Q: The target is a DUF7668 domain-containing protein from Micrococcales: MNVIRPPEGEEEGPIPLAWRPTLTAIVDSLVRRDPVVAQHLQDVERVSDAVRDQCVEALAAYGDIEFVRLPKSSWDSSVCQKWGDYWRCYIDLWTAQEGRSDLVLEVTARVTPNGFRFAVGSAYVP
The starting binder is a nanobody, numbered sequentially: QVQLVESGGGLVQAGGSLRLSCAASGSISSDAVMGWYRQAPGKQRELVAAIDGDGTTDYADSVKGRFTLSRDNAKNTVYLQMNSLKPEDTAVYYCNVLDYPDYWGQGTQVTVSS

Co-folded model of the target and the binder:
Amino acid sequence: MNVIRPPEGEEEGPIPLAWRPTLTAIVDSLVRRDPVVAQHLQDVERVSDAVRDQCVEALAAYGDIEFVRLPKSSWDSSVCQKWGDYWRCYIDLWTAQEGRSDLVLEVTARVTPNGFRFAVGSAYVP
Amino acid sequence: QVQLVESGGGLVQAGGSLRLSCAASGSISSDAVMGWYRQAPGKQRELVAAIDGDGTTDYADSVKGRFTLSRDNAKNTVYLQMNSLKPEDTAVYYCNVLDYPDYWGQGTQVTVSS
């Protein structure tokens, strides 16, 4: 298996470059409140209505604050952690008014023969 | 839509070096992540190296330490320096943006003989 992934032996680290386009598109889809999250991305597991609603509600409940498409600066603080055969990504979400928020989006990444598959978990304040 | 043209491939003996170039026909965002992929006959296309606009790079384990990716934003060009080539590096090499690639060029053939 020959894919770009986090260094072996590292428990936590920055989000790999190869994952960033997909993670950005997931966040952008949630910010836009798309009825089907990341519908055109083949490397993202179908996001259930319950998961989508939880994430959108978390963004809406955060306050009188506008979340924005994920900026490059999010990668300076967002991390992934190894959990056995997969990684959990903790993506710092950003706002127009405050910059980086306290809200994170959790997405898992699993290795496949062709690369990676991503599953949206939840949005929350850690 | 940006068009990308790969060049620099060829036939080389094991242990040799090649430098691949990826020239863009249009403007590429300084925030775009660029990558080199390769595909050997009967195998799936795989991403082997990636670089962002700031020059940060990631490599697949099979090429780490042997391949070096660099970027010249002023020329809209990405370079892949391949050293210590092995027969298993034989493939057609393609470049693309990682941000929803819509189009693959013809690629450039790299053949490493024993």

A: All structures and binding changes here are computed, and none is confirmed by measurement.

Q: Round 1 makes D52->R and D54->S in the binder's CDR2. D52 rests against target L17, and D54 forms a salt bridge with target K72. Is the binder predicted to attach better?

A: No, far less well, and no reliable pose emerges. Serine cannot keep the salt bridge, and arginine brings a positive charge toward K72, so either mutation could be responsible. The starting design remains the template, the best so far.

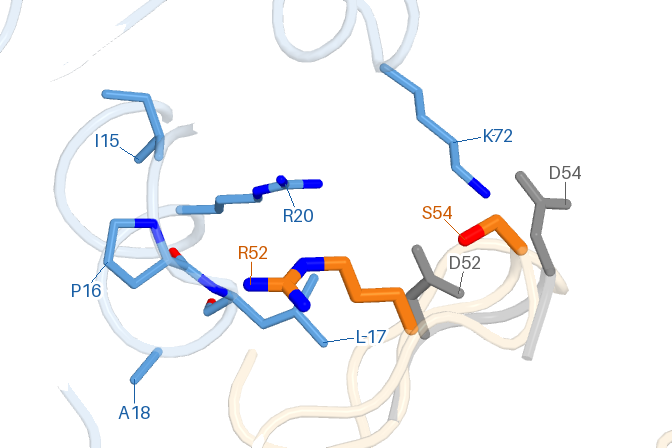
D52->R and D54->S overlaid on the template's pose near target L17 and K72, with old side chains gray, new ones orange and target residues blue. These views use one predicted model apiece and draw its polar contacts as dashes; the text counts only contacts that most of the models share.

Q: Round 2 is D58->N, also in CDR2. D58 touches target I4 and L17 and hydrogen bonds to the L17 backbone. Would this be expected to raise or lower binding?

A: Lower it, most likely, and the binder's placement becomes uncertain. Asparagine is nearly the same size but neutral, which suggests that the charged carboxylate matters, perhaps as a stronger acceptor for the backbone hydrogen bond.

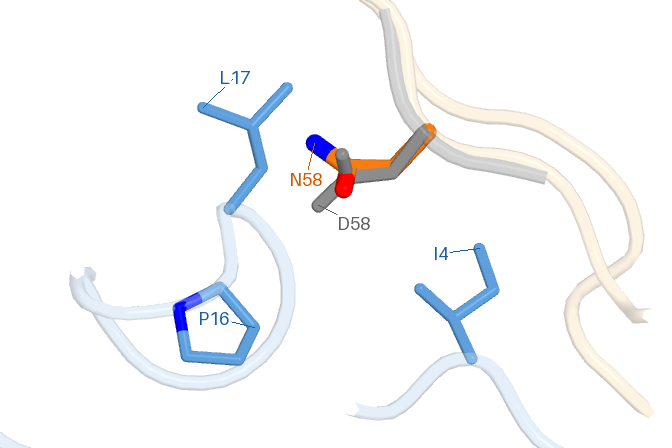
D58->N overlaid on the template's pose beside target I4, P16 and L17.

Q: Round 3 combines D52->G and D58->R, replacing two aspartates that lie against target L17. I need a binder at least as good as the template. Does this one clear that bar?

A: No, it is predicted to fall far short, with no dependable pose. Glycine leaves no side chain to meet L17, and arginine is a poor substitute for a hydrogen bond acceptor. Both may contribute.

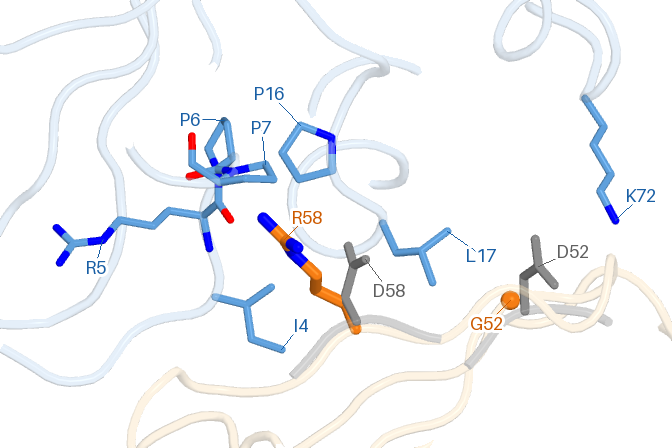
D52->G and D58->R overlaid on the template's pose near target I4, L17 and K72.

Q: Round 4 makes L98->N and Y100->E in CDR3. L98 sits against target A18 and P21, while Y100 has no consistent contact. Does the modelled binder attach better?

A: Yes, far better, in a shifted pose. N98 still touches P21 and adds hydrogen bonds to target T22 and the A18 backbone. E100 lies against target P21 and A25, forms a salt bridge with R69 and makes a backbone hydrogen bond with H40.

The binder's framework loses hydrogen bonds from Q44 to target N114 and from S62 to target N2, and binder D102 ends up near target D43, a like charge. The new polar pairings probably outweigh these costs, though the two mutations cannot be credited separately. This becomes the template.

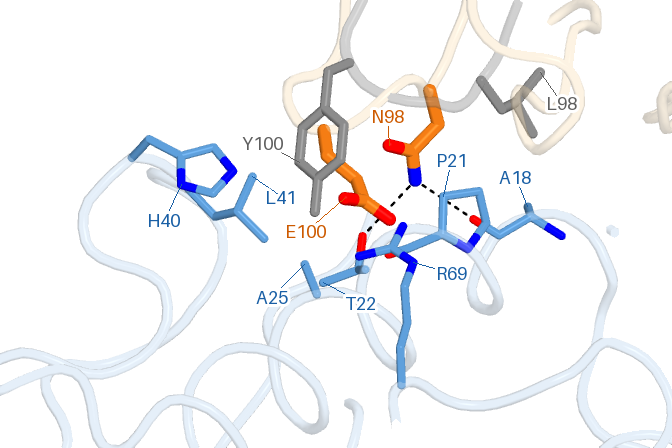
L98->N and Y100->E among target A18, P21, T22, A25, H40 and R69.

Q: Round 5 tries Y59->R and P101->V. Binder Y59 has no lasting contact, and P101 only grazes target H40 and L41. Should binding rise or fall?

A: It is expected to fall. R59 finds no partner, while V101 settles against target L41 and Q42, and a few other contacts form. However, binder D31 loses the salt bridge it makes with target R69 in the template, and E100 leaves P21. Those losses may cost more than the new contacts return.

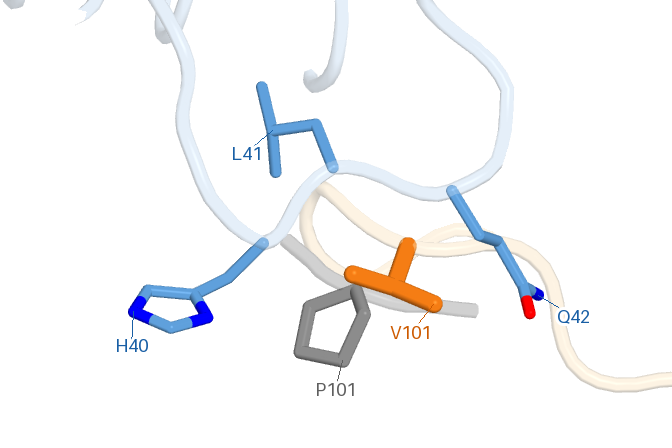
P101->V beside target H40, L41 and Q42.

Q: Round 6 makes V33->T and E100->L. V33, in CDR1, touches target L17 and P21, and E100 holds a salt bridge to R69. Does the variant at least match the template?

A: No, its predicted binding is far weaker. T33 keeps only L17. L100 contacts target P21, T22, A25 and L41, but gives up the salt bridge and the hydrogen bond with H40. Extra nonpolar contact apparently cannot offset those losses together with a more polar residue at 33.

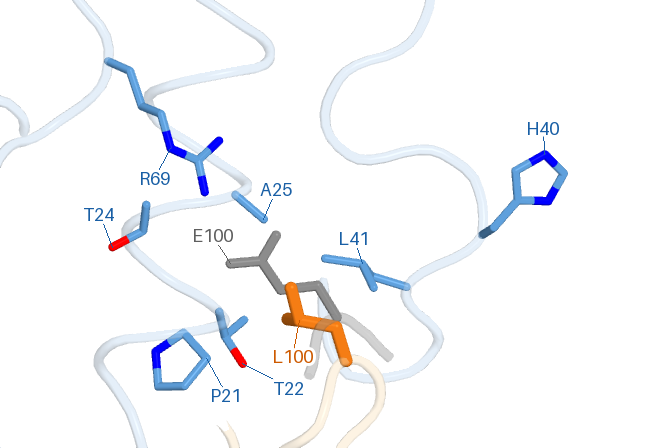
E100->L among target P21, T22, A25, L41 and R69.

Q: Round 7 is D52->N alone, where the aspartate rests on target L17. Is attachment predicted to improve?

A: No, it weakens. N52 only brushes L17, and binder D31 loses its salt bridge with target R69. D52 has no salt bridge of its own to the target, so its charge may help indirectly by positioning the loops.

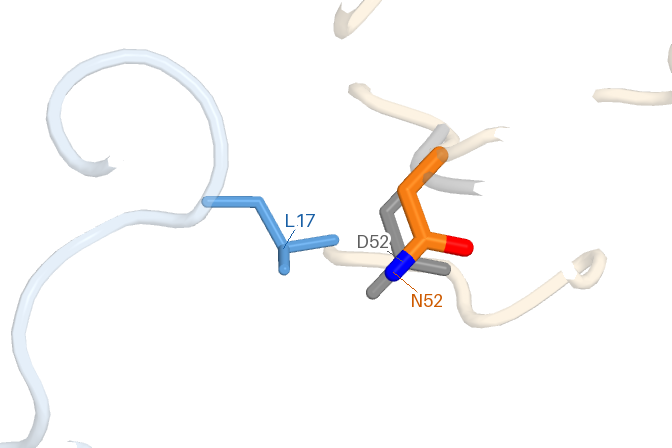
D52->N beside target L17.

Q: Round 8 pairs D31->H with D58->N. D31 pairs with target R69, and D58 touches L17 and hydrogen bonds to its backbone. Which way should binding move?

A: Sharply down, by prediction, and the model cannot place the binder reliably. D58->N was already unfavorable alone on the earlier template, and a mostly neutral histidine probably cannot replace the acid facing R69.

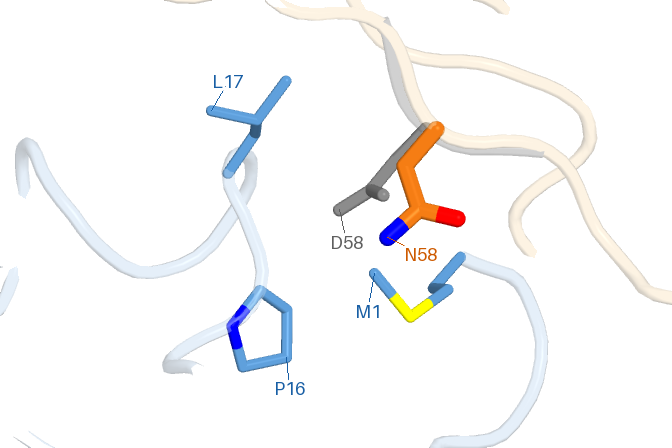
D58->N overlaid on the template's pose near target M1, P16 and L17.

Q: Round 9 is V33->M, at the valine that meets target L17 and P21. Does it hold the template's level?

A: No, it is computed to fall far below, without a trustworthy pose. Methionine is also nonpolar, so shape is the likely problem: its longer chain may not fit where compact valine does.

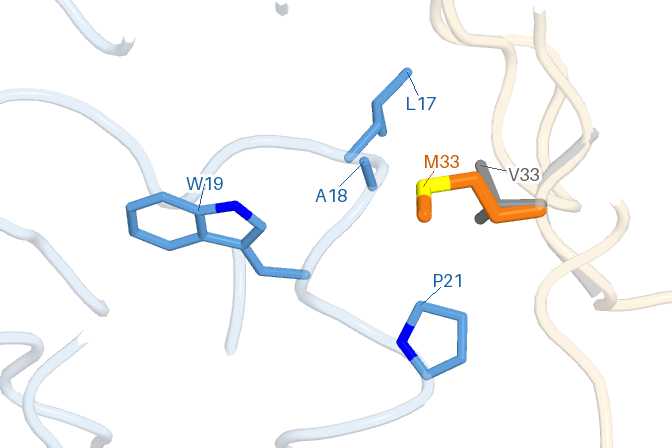
V33->M overlaid on the template's pose near target L17, A18 and P21.

Q: Round 10 makes D31->S and D54->G. These aspartates form salt bridges with target R69 and K72, respectively. Does the binder attach better in the model?

A: No, far less well. S31 just skims target P21, and G54 makes no consistent contact. Both salt bridges are gone, which suggests that this positive patch needs acidic partners, though the share of each is unknown.

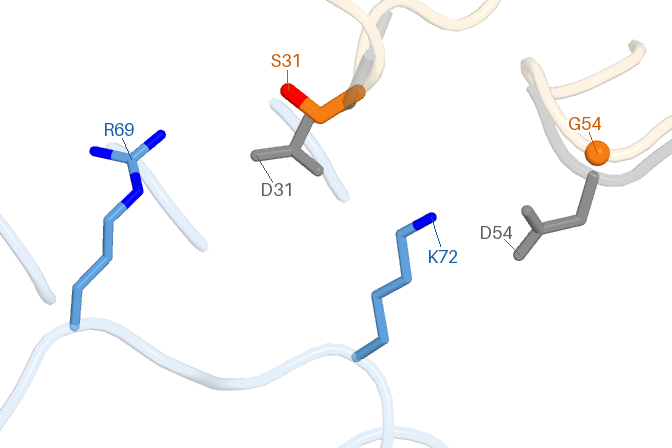
D31->S and D54->G near target R69 and K72.

Q: Round 11 brings T57->L and P101->R. T57 lightly touches target L17, and P101 lightly touches H40 and L41. Would binding be expected to go up or down?

A: Down, most likely. L57 still hardly reaches L17. R101 lies against target Q42 and hydrogen bonds to it, but binder E100 loses contact with P21, as in round 5. Reaching Q42 from 101 may pull the loop out of place, although both rounds include a second mutation.

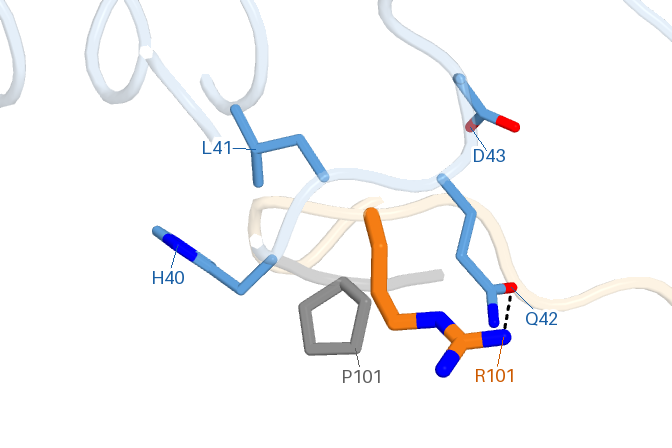
P101->R beside target H40, L41, Q42 and D43.

Q: Round 12 is D58->P, replacing the aspartate bonded to the target's L17 backbone. Is it at least as good as the template?

A: No, it is predicted to be far worse, and its pose is unresolved. Proline's side chain cannot form that hydrogen bond, and its ring may also distort the binder's strand.

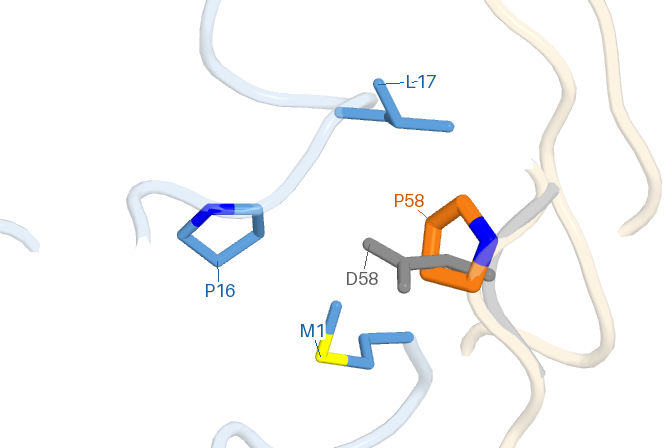
D58->P overlaid on the template's pose near target M1, P16 and L17.

Q: Round 13 makes Y59->K and N98->L. Y59 has no stable contact, while N98 touches target P21 and hydrogen bonds to A18 and T22. Is tighter attachment predicted?

A: No, much looser. K59 grazes target I4, and L98 touches only A18, without hydrogen bonds. The pose shifts: binder S62 regains target N2, but D31 loses R69 and E100 loses P21 and A25. This fits N98 anchoring the loop, though Y59->K may contribute.

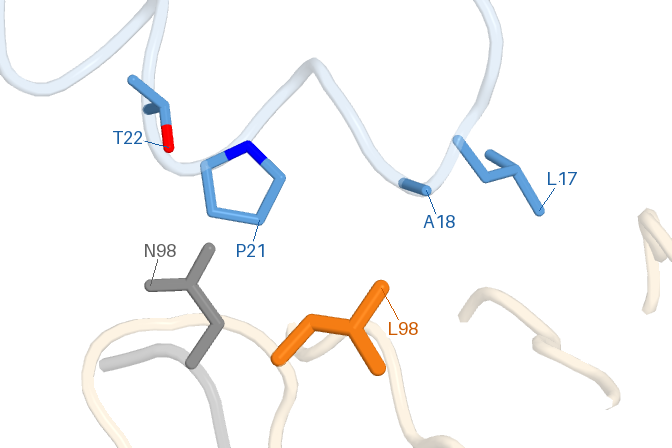
N98->L near target L17, A18, P21 and T22.

Q: Round 14 combines V33->Y and T56->N. Both original residues touch target L17, and V33 also touches P21. Would this raise or lower binding?

A: Lower it greatly, the prediction says, leaving no credible pose. As with methionine, a larger residue at 33 probably crowds the contact. The effect of N56 cannot be separated out.

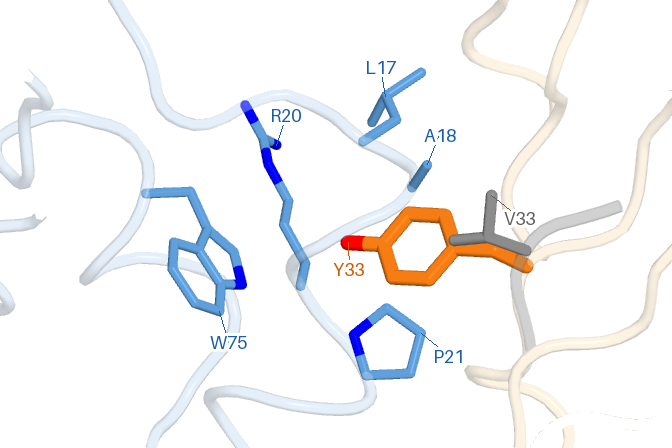
V33->Y near target L17, A18, R20 and P21.

Q: Round 15 makes D58->Y and D102->G. D58 hydrogen bonds to the target's L17 backbone, and D102 sits near the like charge of target D43. Does this clear the template's bar?

A: No, it is predicted to miss widely, with no settled pose. Glycine should relieve the repulsion, but every variant replacing D58 has fared worse, so the bulky tyrosine is the likelier cause.

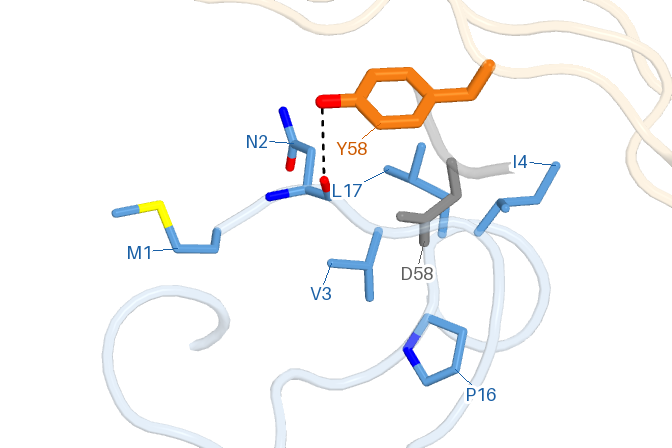
D58->Y near target N2, I4, P16 and L17.

Q: Round 16 makes P101->G and D102->N. P101 skims target H40 and L41, and D102 faces target D43. Is the binder expected to attach better?

A: Yes, it is. G101 only brushes L41, while N102 hydrogen bonds to D43. Replacing a repelling charge with a donor is a plausible reason, and glycine may let the loop adjust. Both mutations enter the template.

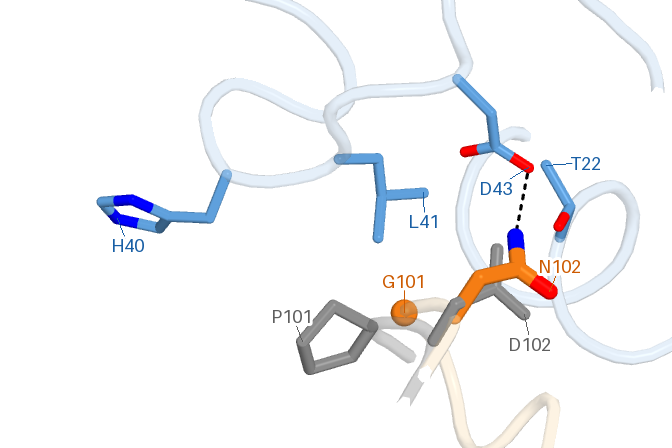
P101->G and D102->N near target T22, H40, L41 and D43.

Q: Round 17 is N102->H, at the asparagine now hydrogen bonded to target D43. Should binding rise or fall?

A: Rise, most likely. H102 keeps the hydrogen bond and also rests against D43, so the ring probably adds contact while still serving as a donor. This is the new template.

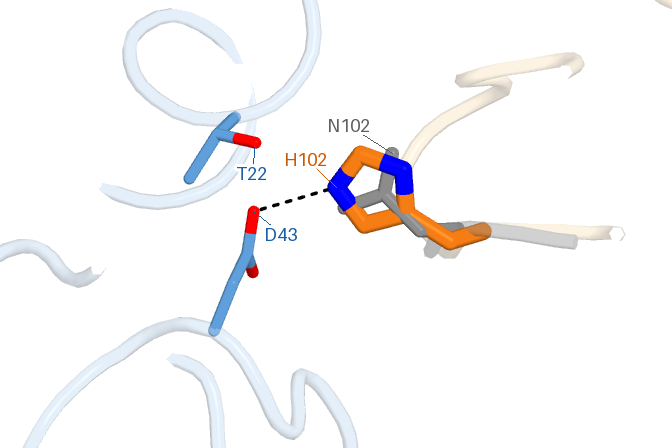
N102->H near target T22 and D43.

Q: Round 18 is Y59->I. In this template, Y59 just reaches target I4. Does the variant meet the bar?

A: Yes, it roughly matches the template in predicted binding. I59 has no consistent contact, suggesting that this position adds little directly. With no gain, the template keeps Y59.

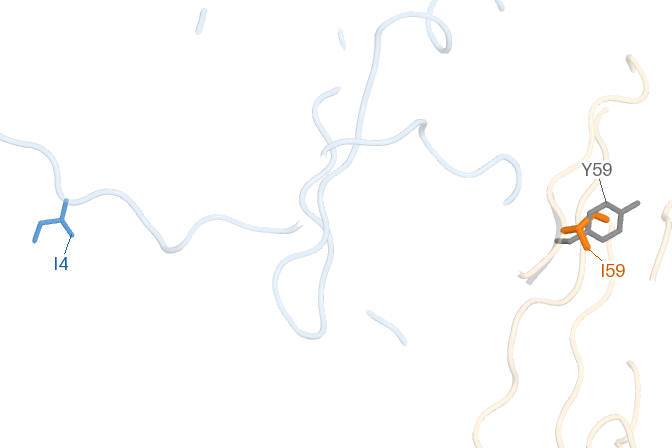
Y59->I near target I4.

Q: Which design is best overall?

A: The round 17 design, which differs from the start by L98->N, Y100->E, P101->G and D102->H. It is predicted to bind far better than the start, with a confidently modelled interface.

Its sequence is: QVQLVESGGGLVQAGGSLRLSCAASGSISSDAVMGWYRQAPGKQRELVAAIDGDGTTDYADSVKGRFTLSRDNAKNTVYLQMNSLKPEDTAVYYCNVNDEGHYWGQGTQVTVSS

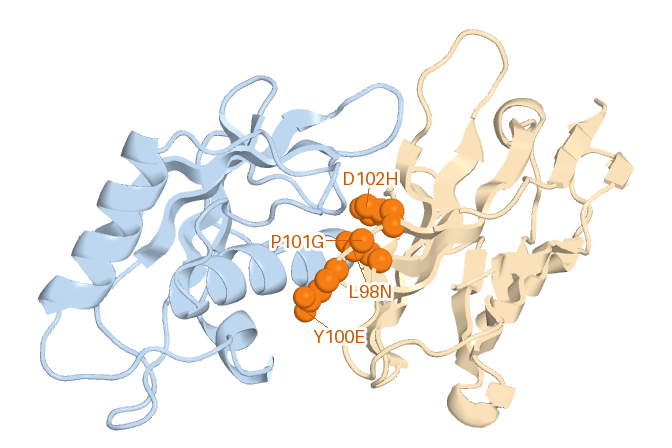
The whole final complex, with the target pale blue, the binder pale orange and side chains that differ from the start as orange spheres.

Q: What does this target want from a binder?

A: The predictions favor acids facing its positive patch: binder D31 and E100 for target R69, and D54 for K72. Around target L17, they favor compact, nonpolar V33 and aspartates at 52 and 58, where even asparagine fares worse. Binder T56 also meets L17, and framework Q44, R45 and L47 contact target P113, N114, I4 and A18, though these framework residues go untested.

In CDR3, the predictions favor a small hydrogen-bonding residue at 98 for target A18 and T22, and a donor at 102 for D43, with histidine ahead of asparagine. Glycine suits 101, at least alongside the change at 102. They disfavor bulk at 33, replacing D58, removing the salt bridges, an acid facing D43, and trading polar pairings for nonpolar contact alone.